Side-chain changes in a nanobody designed against a bacterial hydrolase

Target, a bacterial hydrolase: MDLNGNVIYAVDFDGTLSFGRFPGVGDPNDNLFRFLKAEQERGARLILNTCRTGDDLAVAVEYCRDHGLEFEFVNENLPELIELYGGDTRKINADFYIDDKAVNPIAGHFTVVPAGFNFKKE

Starting nanobody binder, numbered sequentially along its chain: QVQLQESGGGLVQAGGSLRLSCAASGSISDIIRVGWYRQAPGKQRELVAAIIGVDLLKYANSVKGRFTISRDNAANTVYLQMNSLKPEDTAVYYCNVESFSDSADFQDYWGQGTQVTVSS

Predicted starting complex, target first:
């Protein structure tokens, strides 16, 4: 969380937000875009966390903007958390990591977000 | 089609306690957030408390130390324990559930609300 208790998401681009072949872009993950926009409206902090650099990164940022999503930071930790912990790290500090290559060791299957409480009809 | 239903609201004197419950009429999977919001007349709906993911808790500053959100997986129920109630807590309280996964569309469920009235 940030200093005000807002959730922090680190979100990958290729295979996560865009289903295309690097360095290009493909079909958008509309479901994820809707989720992230809703979370941002509730005060969530969004970090784009991608291996893209240079012009390829600029393409990814513009692609997200064209789908109505703007990330506050790109491959950077929140400045207030860097100050709080007395330094920066290569790992992005977030509460949730959304990445098509993520493995959740607790949930027992691969998901875009961690498994949580469910309402189930017996 | 799935509906959330709040219960446990009512009239209580200042300093009193209430426990709100939220249940679903059907199955909701892949829940990312469960929360309680409130809306007083003439005001915008505001967050009261939420559980995000497994155990990440958020409270409005105005309710910290007085309210507790919890869930009971065996009963498929979310609770809001409200202690040391103040007249300023008077509002309609709404249950909210968000679901999201790689296999299902994002959904944002809201209950119909339950009135909480705190008398001085």
């Amino acid at each position: 969380m940030d200093l005000n208790g807002n959730v922090i998401y680190a979100v990958d681009f290729d295979g996560t937000l865009s289903f295309g072949r690097f360095p290009g872009v493909g079909d958008p993950n509309d479901n994820l875009f809707r989720f992230l926009k809703a979370e941002q409206e509730r005060g969530a902090r969004l970090i784009l966390n991608t291996c893209r650099t240079g012009d390829d990164l600029a393409v990814a940022v513009e692609y997200c903007r064209d789908h109505g999503l703007e990330f506050e930071f790109v491959n950077e930790n929140l400045p207030e958390l860097i100050e709080l912990y007395g330094g920066d790290t290569r790992k992005i500090n977030a509460d949730f990591y959304i990445d098509d290559k993520a493995v959740n060791p607790i949930a027992g299957h691969f998901t875009v977000v961690p498994a949580g409480f469910n309402f189930k009809k017996e | 089609q799935v509906q959330l239903q709040e219960s446990g609201g009512g009239l209580v004197q200042a300093g009193g306690s209430l426990r709100l419950s939220c249940a679903a009429s059907g199955s909701i999977s892949d829940i990312i957030r469960v929360g309680w919001y409130r809306q007083a007349p003439g005001k915008q709906r505001e967050l009261v408390a939420a559980i995000i993911g497994v155990d990440l808790l958020k409270y409005a500053n105005s309710v910290k130390g007085r309210f507790t959100i919890s869930r009971d997986n065996a009963a498929n129920t979310v609770y809001l324990q409200m202690n040391s109630l103040k007249p300023e807590d008077t509002a309609v309280y709404y249950c909210n559930v968000e679901s999201f996964s790689d296999s299902a569309d994002f959904q944002d469920y809201w209950g119909q609300g339950t009135q909480v009235t705190v008398s001085s």

All structures here are modeled, and every effect on binding is a prediction rather than a measurement.

(1) With valine in place of binder Leu56, leucine in place of Ala104 and glutamate in place of Asp108, predicted affinity stands far below that of the template, the best design so far. No reliable complex emerges. In the template, Leu56 (CDR2) rests on target Met1, Asp95 and Phe96, while in CDR3 the Ala104 backbone hydrogen-bonds to target Asn31 and Asp108 pairs with target Arg42. Altered side-chain lengths could disturb any of these sites.

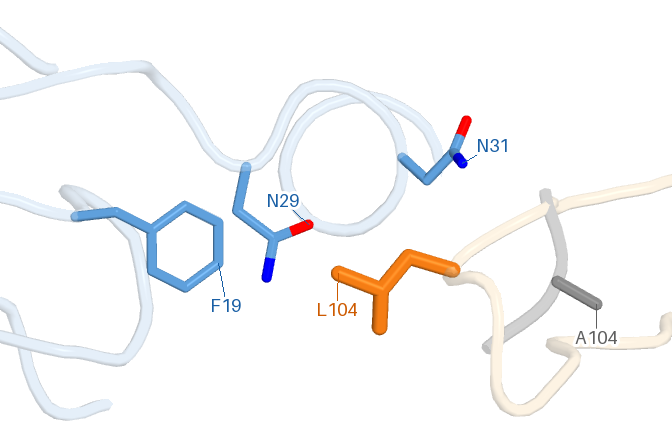
Leucine (new, orange) in place of binder Ala104 (old, gray), with target Phe19, Asn29 and Asn31 (blue). In every panel, a dashed line is a polar contact in that particular model; the description keeps to bonds found in a majority of the models.

(2) The variant with threonine in place of binder Asp105 is predicted to engage the target far less strongly than the template. Aspartate forms a salt bridge with target Arg34, whereas the threonine variant has no dependable binding geometry. This isolated change suggests that a neutral, branched side chain suits the position poorly, whether through polar contacts or CDR3 shape.

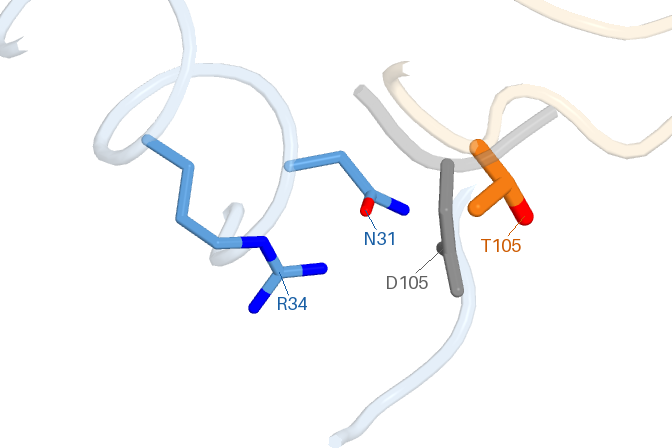
Threonine in place of binder Asp105, with target Asn31 and Arg34.

(3) Together, phenylalanine in place of binder Gly26, aspartate in place of Ser27 and asparagine in place of Asp30 are likely about neutral for binding, and the template is retained. None of these CDR1 positions held a steady contact, and only Asn30 now grazes the target, at Phe117. The binder shifts, gaining a hydrogen bond from its Tyr37 to target Arg42 but losing contacts with target Leu32, Asn31 and Arg34. The Asp105 salt bridge is among the losses, so that pairing itself appears dispensable.

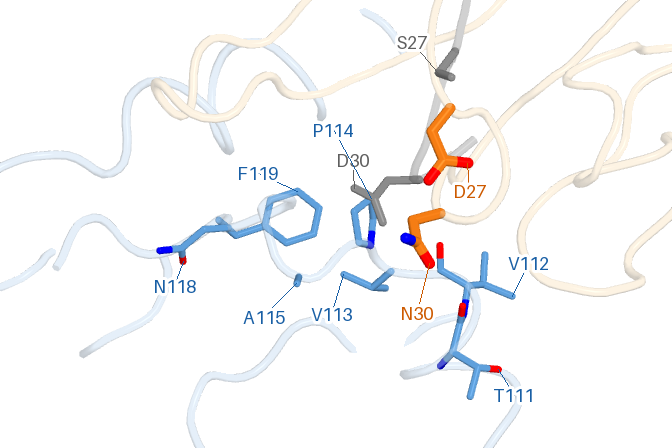
Asparagine in place of binder Asp30 and aspartate in place of Ser27, with target Thr111 through Ala115, Asn118 and Phe119.

(4) With isoleucine in place of binder Val34, glycine in place of Val97 and aspartate in place of Glu98, computed affinity falls far below the template's. The model finds no convincing placement. Glu98 had paired with target Arg42, close to the like-charged target Glu39, and a shorter acid may not reach its partner. Neither valine contacted the target steadily, but replacing them could unsettle the nanobody fold.

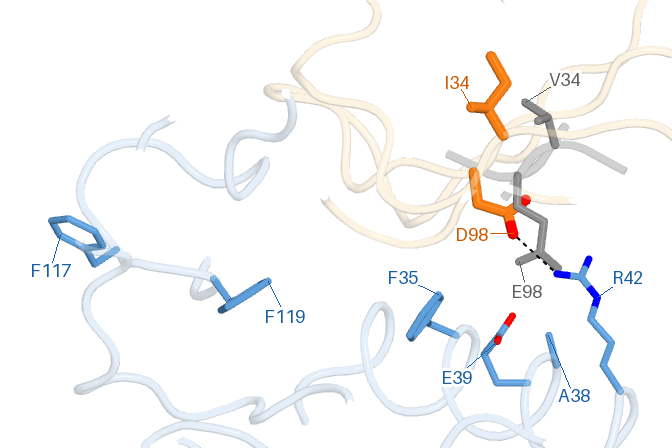
Aspartate in place of binder Glu98 and isoleucine in place of Val34, with target residues including Phe35, Glu39 and Arg42.

(5) The variant with valine in place of binder Ile32, aspartate in place of Val54 and glycine in place of Ala104 is predicted to bind more strongly and becomes the template. Val32 still leans on target Phe35, Gly104 keeps the backbone hydrogen bond to target Asn31, and position 54 remains without a steady partner. As the binder moves, its Lys58 gains a hydrogen bond to the backbone of target Asn4, and its Asp105 gains one to target Asn31. Some contacts with target Val7, Leu32 and Arg42 disappear. The gain may reflect better seating but cannot be assigned to one change.

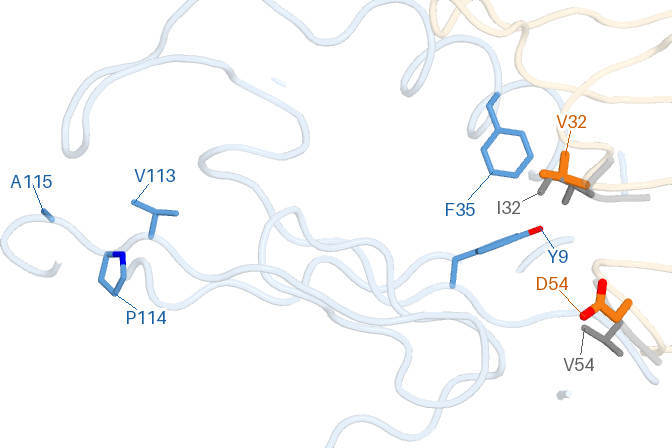
Valine in place of binder Ile32 and aspartate in place of Val54, with target Tyr9, Phe35, Val113, Pro114 and Ala115.

(6) Asparagine in place of binder Asp30, now alone, is likely beneficial for binding and is carried forward. Aspartate had no steady partner, and asparagine only brushes target Asn118 as the binder shifts. Removing a peripheral charge may help, but so faint a contact explains little. The benefit may depend on context, since variant 3 included this change without a net gain.

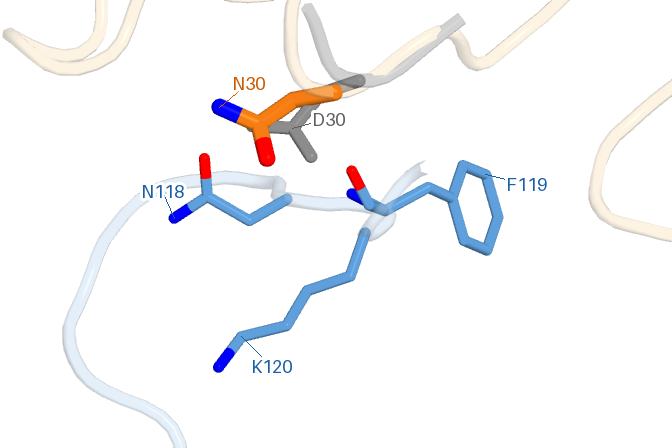
Asparagine in place of binder Asp30, with target Asn118, Phe119 and Lys120.

(7) With lysine in place of binder Asn30, arginine in place of Ile31 and lysine in place of Arg33, expected affinity stands far below the template's. No trustworthy complex results. Asn30 and Ile31 had only skimmed target Asn118 and Phe119, but Arg33 formed a salt bridge with target Glu39 and lay against target Arg42. Lysine keeps the charge without the flat guanidinium group, which may matter here, as may the added positive charge in CDR1.

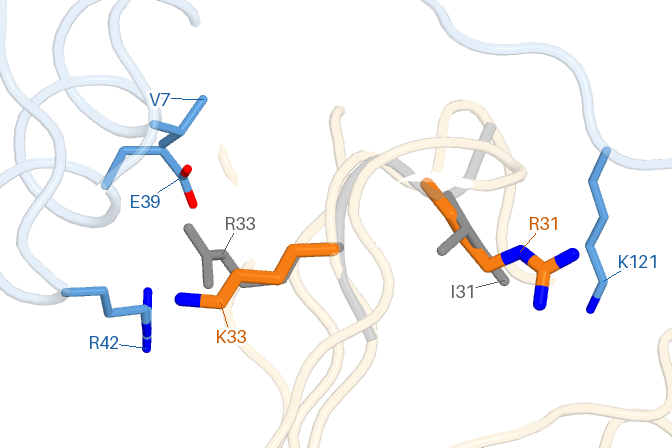
Lysine in place of binder Arg33 and arginine in place of Ile31, overlaid on the template's pose, with target Val7, Glu39, Arg42 and Lys121.

(8) The variant with glutamine in place of binder Asn96, tyrosine in place of Phe100 and tyrosine in place of Ser101 is modeled as engaging the target much more weakly than the template. Its position on the target is unresolved. Asn96 had little contact with target Arg42 and Ser101 had no steady partner, whereas Phe100 sat against target Asn31 and Phe35. A hydroxyl on that ring may be hard to accommodate, although all three changes add bulk.

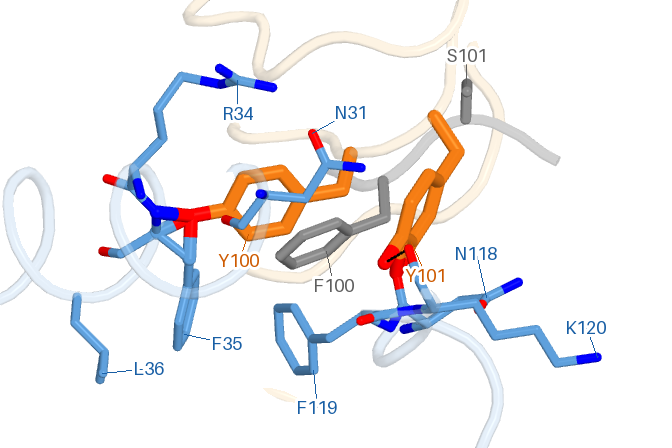
Tyrosines in place of binder Phe100 and Ser101, with target residues including Asn31, Arg34, Phe35 and Leu36.

(9) Phenylalanine in place of binder Leu56, glycine in place of Ser103 and tyrosine in place of Phe106 are likely neutral overall for binding, and none is kept. Phe56 adds target Val7 to leucine's contacts, and Gly103 just reaches target Asn118. Tyr106 still lies along target Asn31, Arg34 and Phe35 but loses phenylalanine's contact with target Ala38 and backbone hydrogen bond to target Arg34. In the shifted complex, target Arg42 gains a hydrogen bond from binder Tyr37 but sits near the like-charged binder Arg33. Gains and losses may cancel.

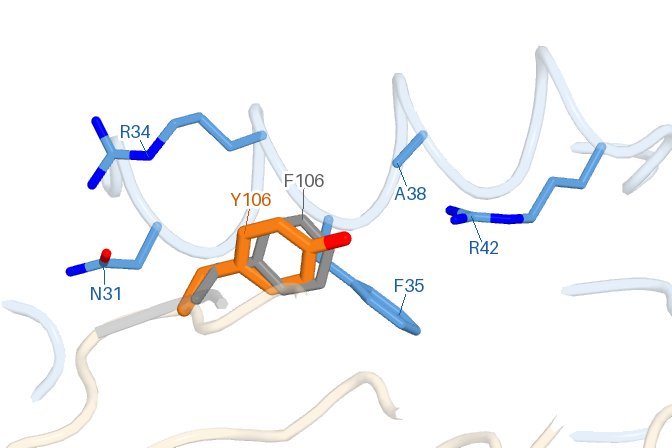
Tyrosine in place of binder Phe106, with target Asn31, Arg34, Phe35, Ala38 and Arg42.

(10) With asparagine in place of binder Glu98, histidine in place of Asp105 and tyrosine in place of Phe106, predicted affinity lies far beneath the template's. The binder finds no well-defined position. Tyr106 was tolerated in variant 9, so suspicion falls on the two lost acids: Glu98 paired with target Arg42, and Asp105 hydrogen-bonded to target Asn31.

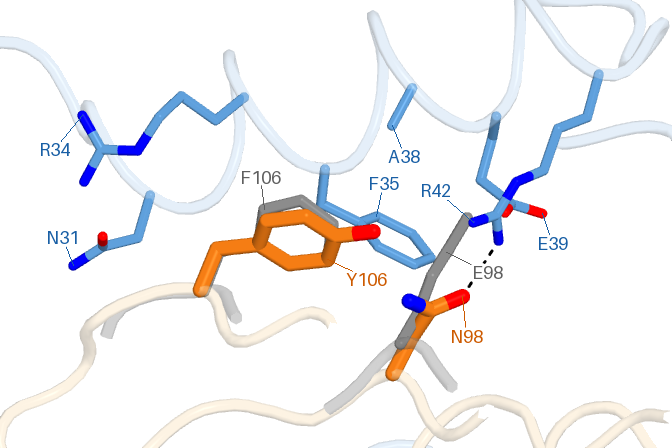
Tyrosine in place of binder Phe106 and asparagine in place of Glu98, with target residues including Asn31, Phe35, Glu39 and Arg42.

(11) The variant with valine in place of binder Ile31, threonine in place of Leu56 and tyrosine in place of Phe106 is expected to bind less strongly than the template. Val31 settles more closely on target Phe119, and Tyr106 gives up the same contacts as in variant 9. Thr56 keeps target Met1 but loses Asp95 and Phe96. Comparison with variant 9 suggests that a small, polar residue covers this largely hydrophobic patch poorly, though the change is not isolated.

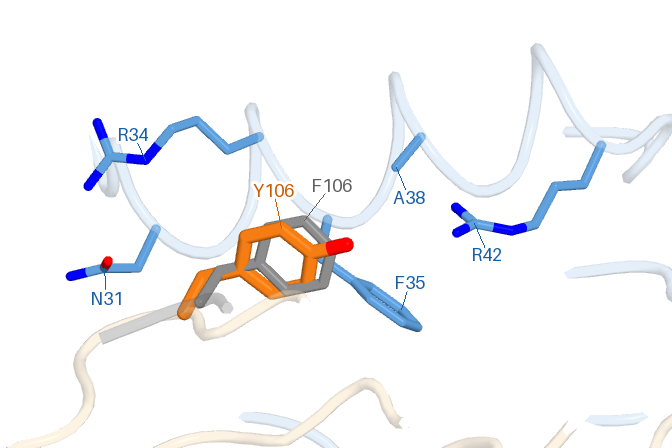
Tyrosine in place of binder Phe106, with target Asn31, Arg34, Phe35, Ala38 and Arg42.

(12) Leucine in place of binder Ile52, tyrosine in place of Phe100 and methionine in place of Phe106 are likely highly detrimental to binding relative to the template. No credible complex is obtained. Ile52 had touched target Phe96, and both phenylalanines rested against target Phe35. Adding a hydroxyl to one ring while exchanging the other for a flexible chain plausibly disrupts this aromatic cluster.

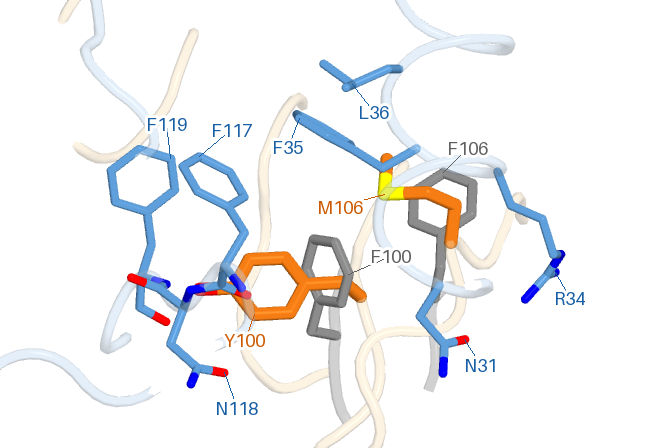
Methionine in place of binder Phe106 and tyrosine in place of Phe100, overlaid on the template's pose, with target residues including Asn31, Arg34 and Phe35.

(13) With valine in place of binder Ile31, isoleucine in place of Leu56 and tyrosine in place of Gln107, computed affinity stands above the template's, and all three changes are carried forward. Ile56 preserves contact with target Met1, Asp95 and Phe96, as threonine did not. Val31 and Tyr107 have no steady partners. The binder shifts, and its Ile52 and Glu98 stop packing against target Phe96 and Arg42, respectively, although the Glu98 salt bridge remains. These contacts do not explain the gain.

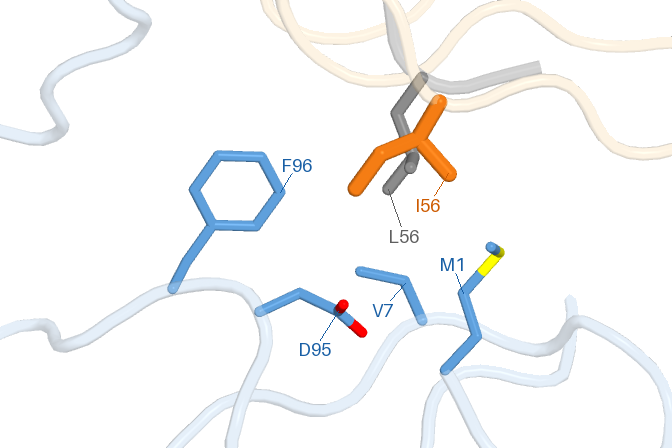
Isoleucine in place of binder Leu56, with target Met1, Val7, Asp95 and Phe96.

(14) The variant with glutamine in place of binder Asn96, threonine in place of Asp105 and methionine in place of Phe106 is predicted to engage the target far less strongly than the template. Its binding geometry is uncertain. Asn96 only grazed target Arg42, but Asp105 and Phe106 both contacted target Asn31. Thr105 alone was damaging in variant 2 and may suffice here, with loss of the neighboring ring possibly adding to the cost.

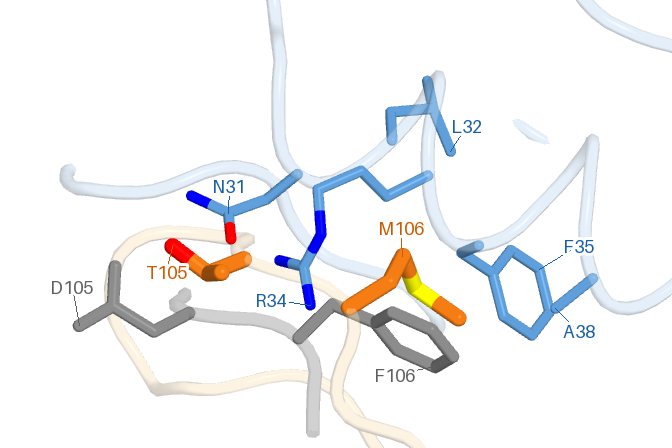
Methionine in place of binder Phe106 and threonine in place of Asp105, overlaid on the template's pose, with target Asn31, Leu32, Arg34, Phe35 and Ala38.

(15) Arginine in place of binder Phe100, glycine in place of Asp105 and leucine in place of Phe106 are likely very harmful to binding relative to the template. No dependable complex is modeled. The changes remove both rings flanking target Phe35 and the carboxylate that hydrogen-bonds to target Asn31, probably leaving CDR3 with little hold on this helix.

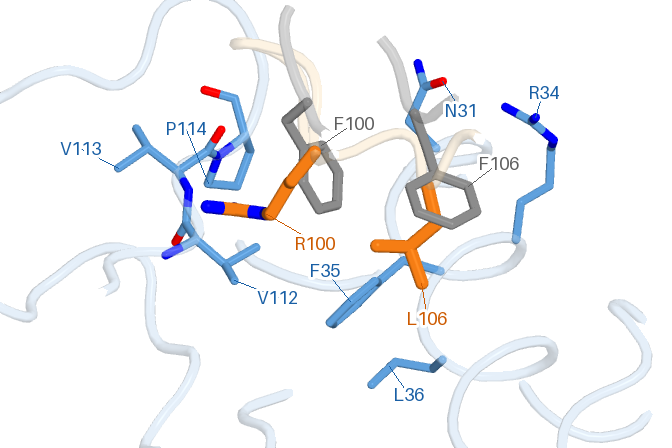
Leucine in place of binder Phe106 and arginine in place of Phe100, overlaid on the template's pose, with target residues including Asn31, Arg34, Phe35 and Leu36.

The best design is variant 13, which also carries the changes from variants 5 and 6. It is predicted to bind far better than the starting nanobody, with moderate confidence in the modeled interface.

Final sequence: QVQLQESGGGLVQAGGSLRLSCAASGSISNVVRVGWYRQAPGKQRELVAAIIGDDILKYANSVKGRFTISRDNAANTVYLQMNSLKPEDTAVYYCNVESFSDSGDFYDYWGQGTQVTVSS

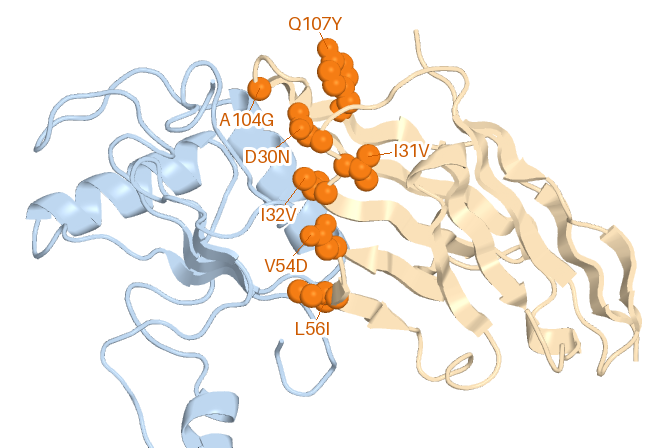
The final complex, with the target in pale blue, the binder in pale orange and side chains that differ from the start as orange spheres.

The predictions favor a binder that covers the target helix from Asn31 to Arg42. Binder Phe100, Phe106 and Val32 supply nonpolar surface around target Phe35, and binder Asp105 hydrogen-bonds to target Asn31. Binder Arg33 pairs with target Glu39, while target Arg42 meets the acids Glu98 and Asp108 and the framework rings Tyr37 and Trp110 of the binder. At a second patch, target Met1, Asp95 and Phe96 appear to suit a sizable hydrophobic residue at binder position 56, with binder Lys58 bonding to the backbone of target Asn4 nearby.

The predictions argue against replacing binder Asp105, Glu98, Arg33 or Phe100, removing the ring at 106, or shrinking residue 56, although only threonine at 105 was shown to be harmful on its own. The modeled gains accompany conservative changes and changes at the interface's edge that leave this central chemistry intact.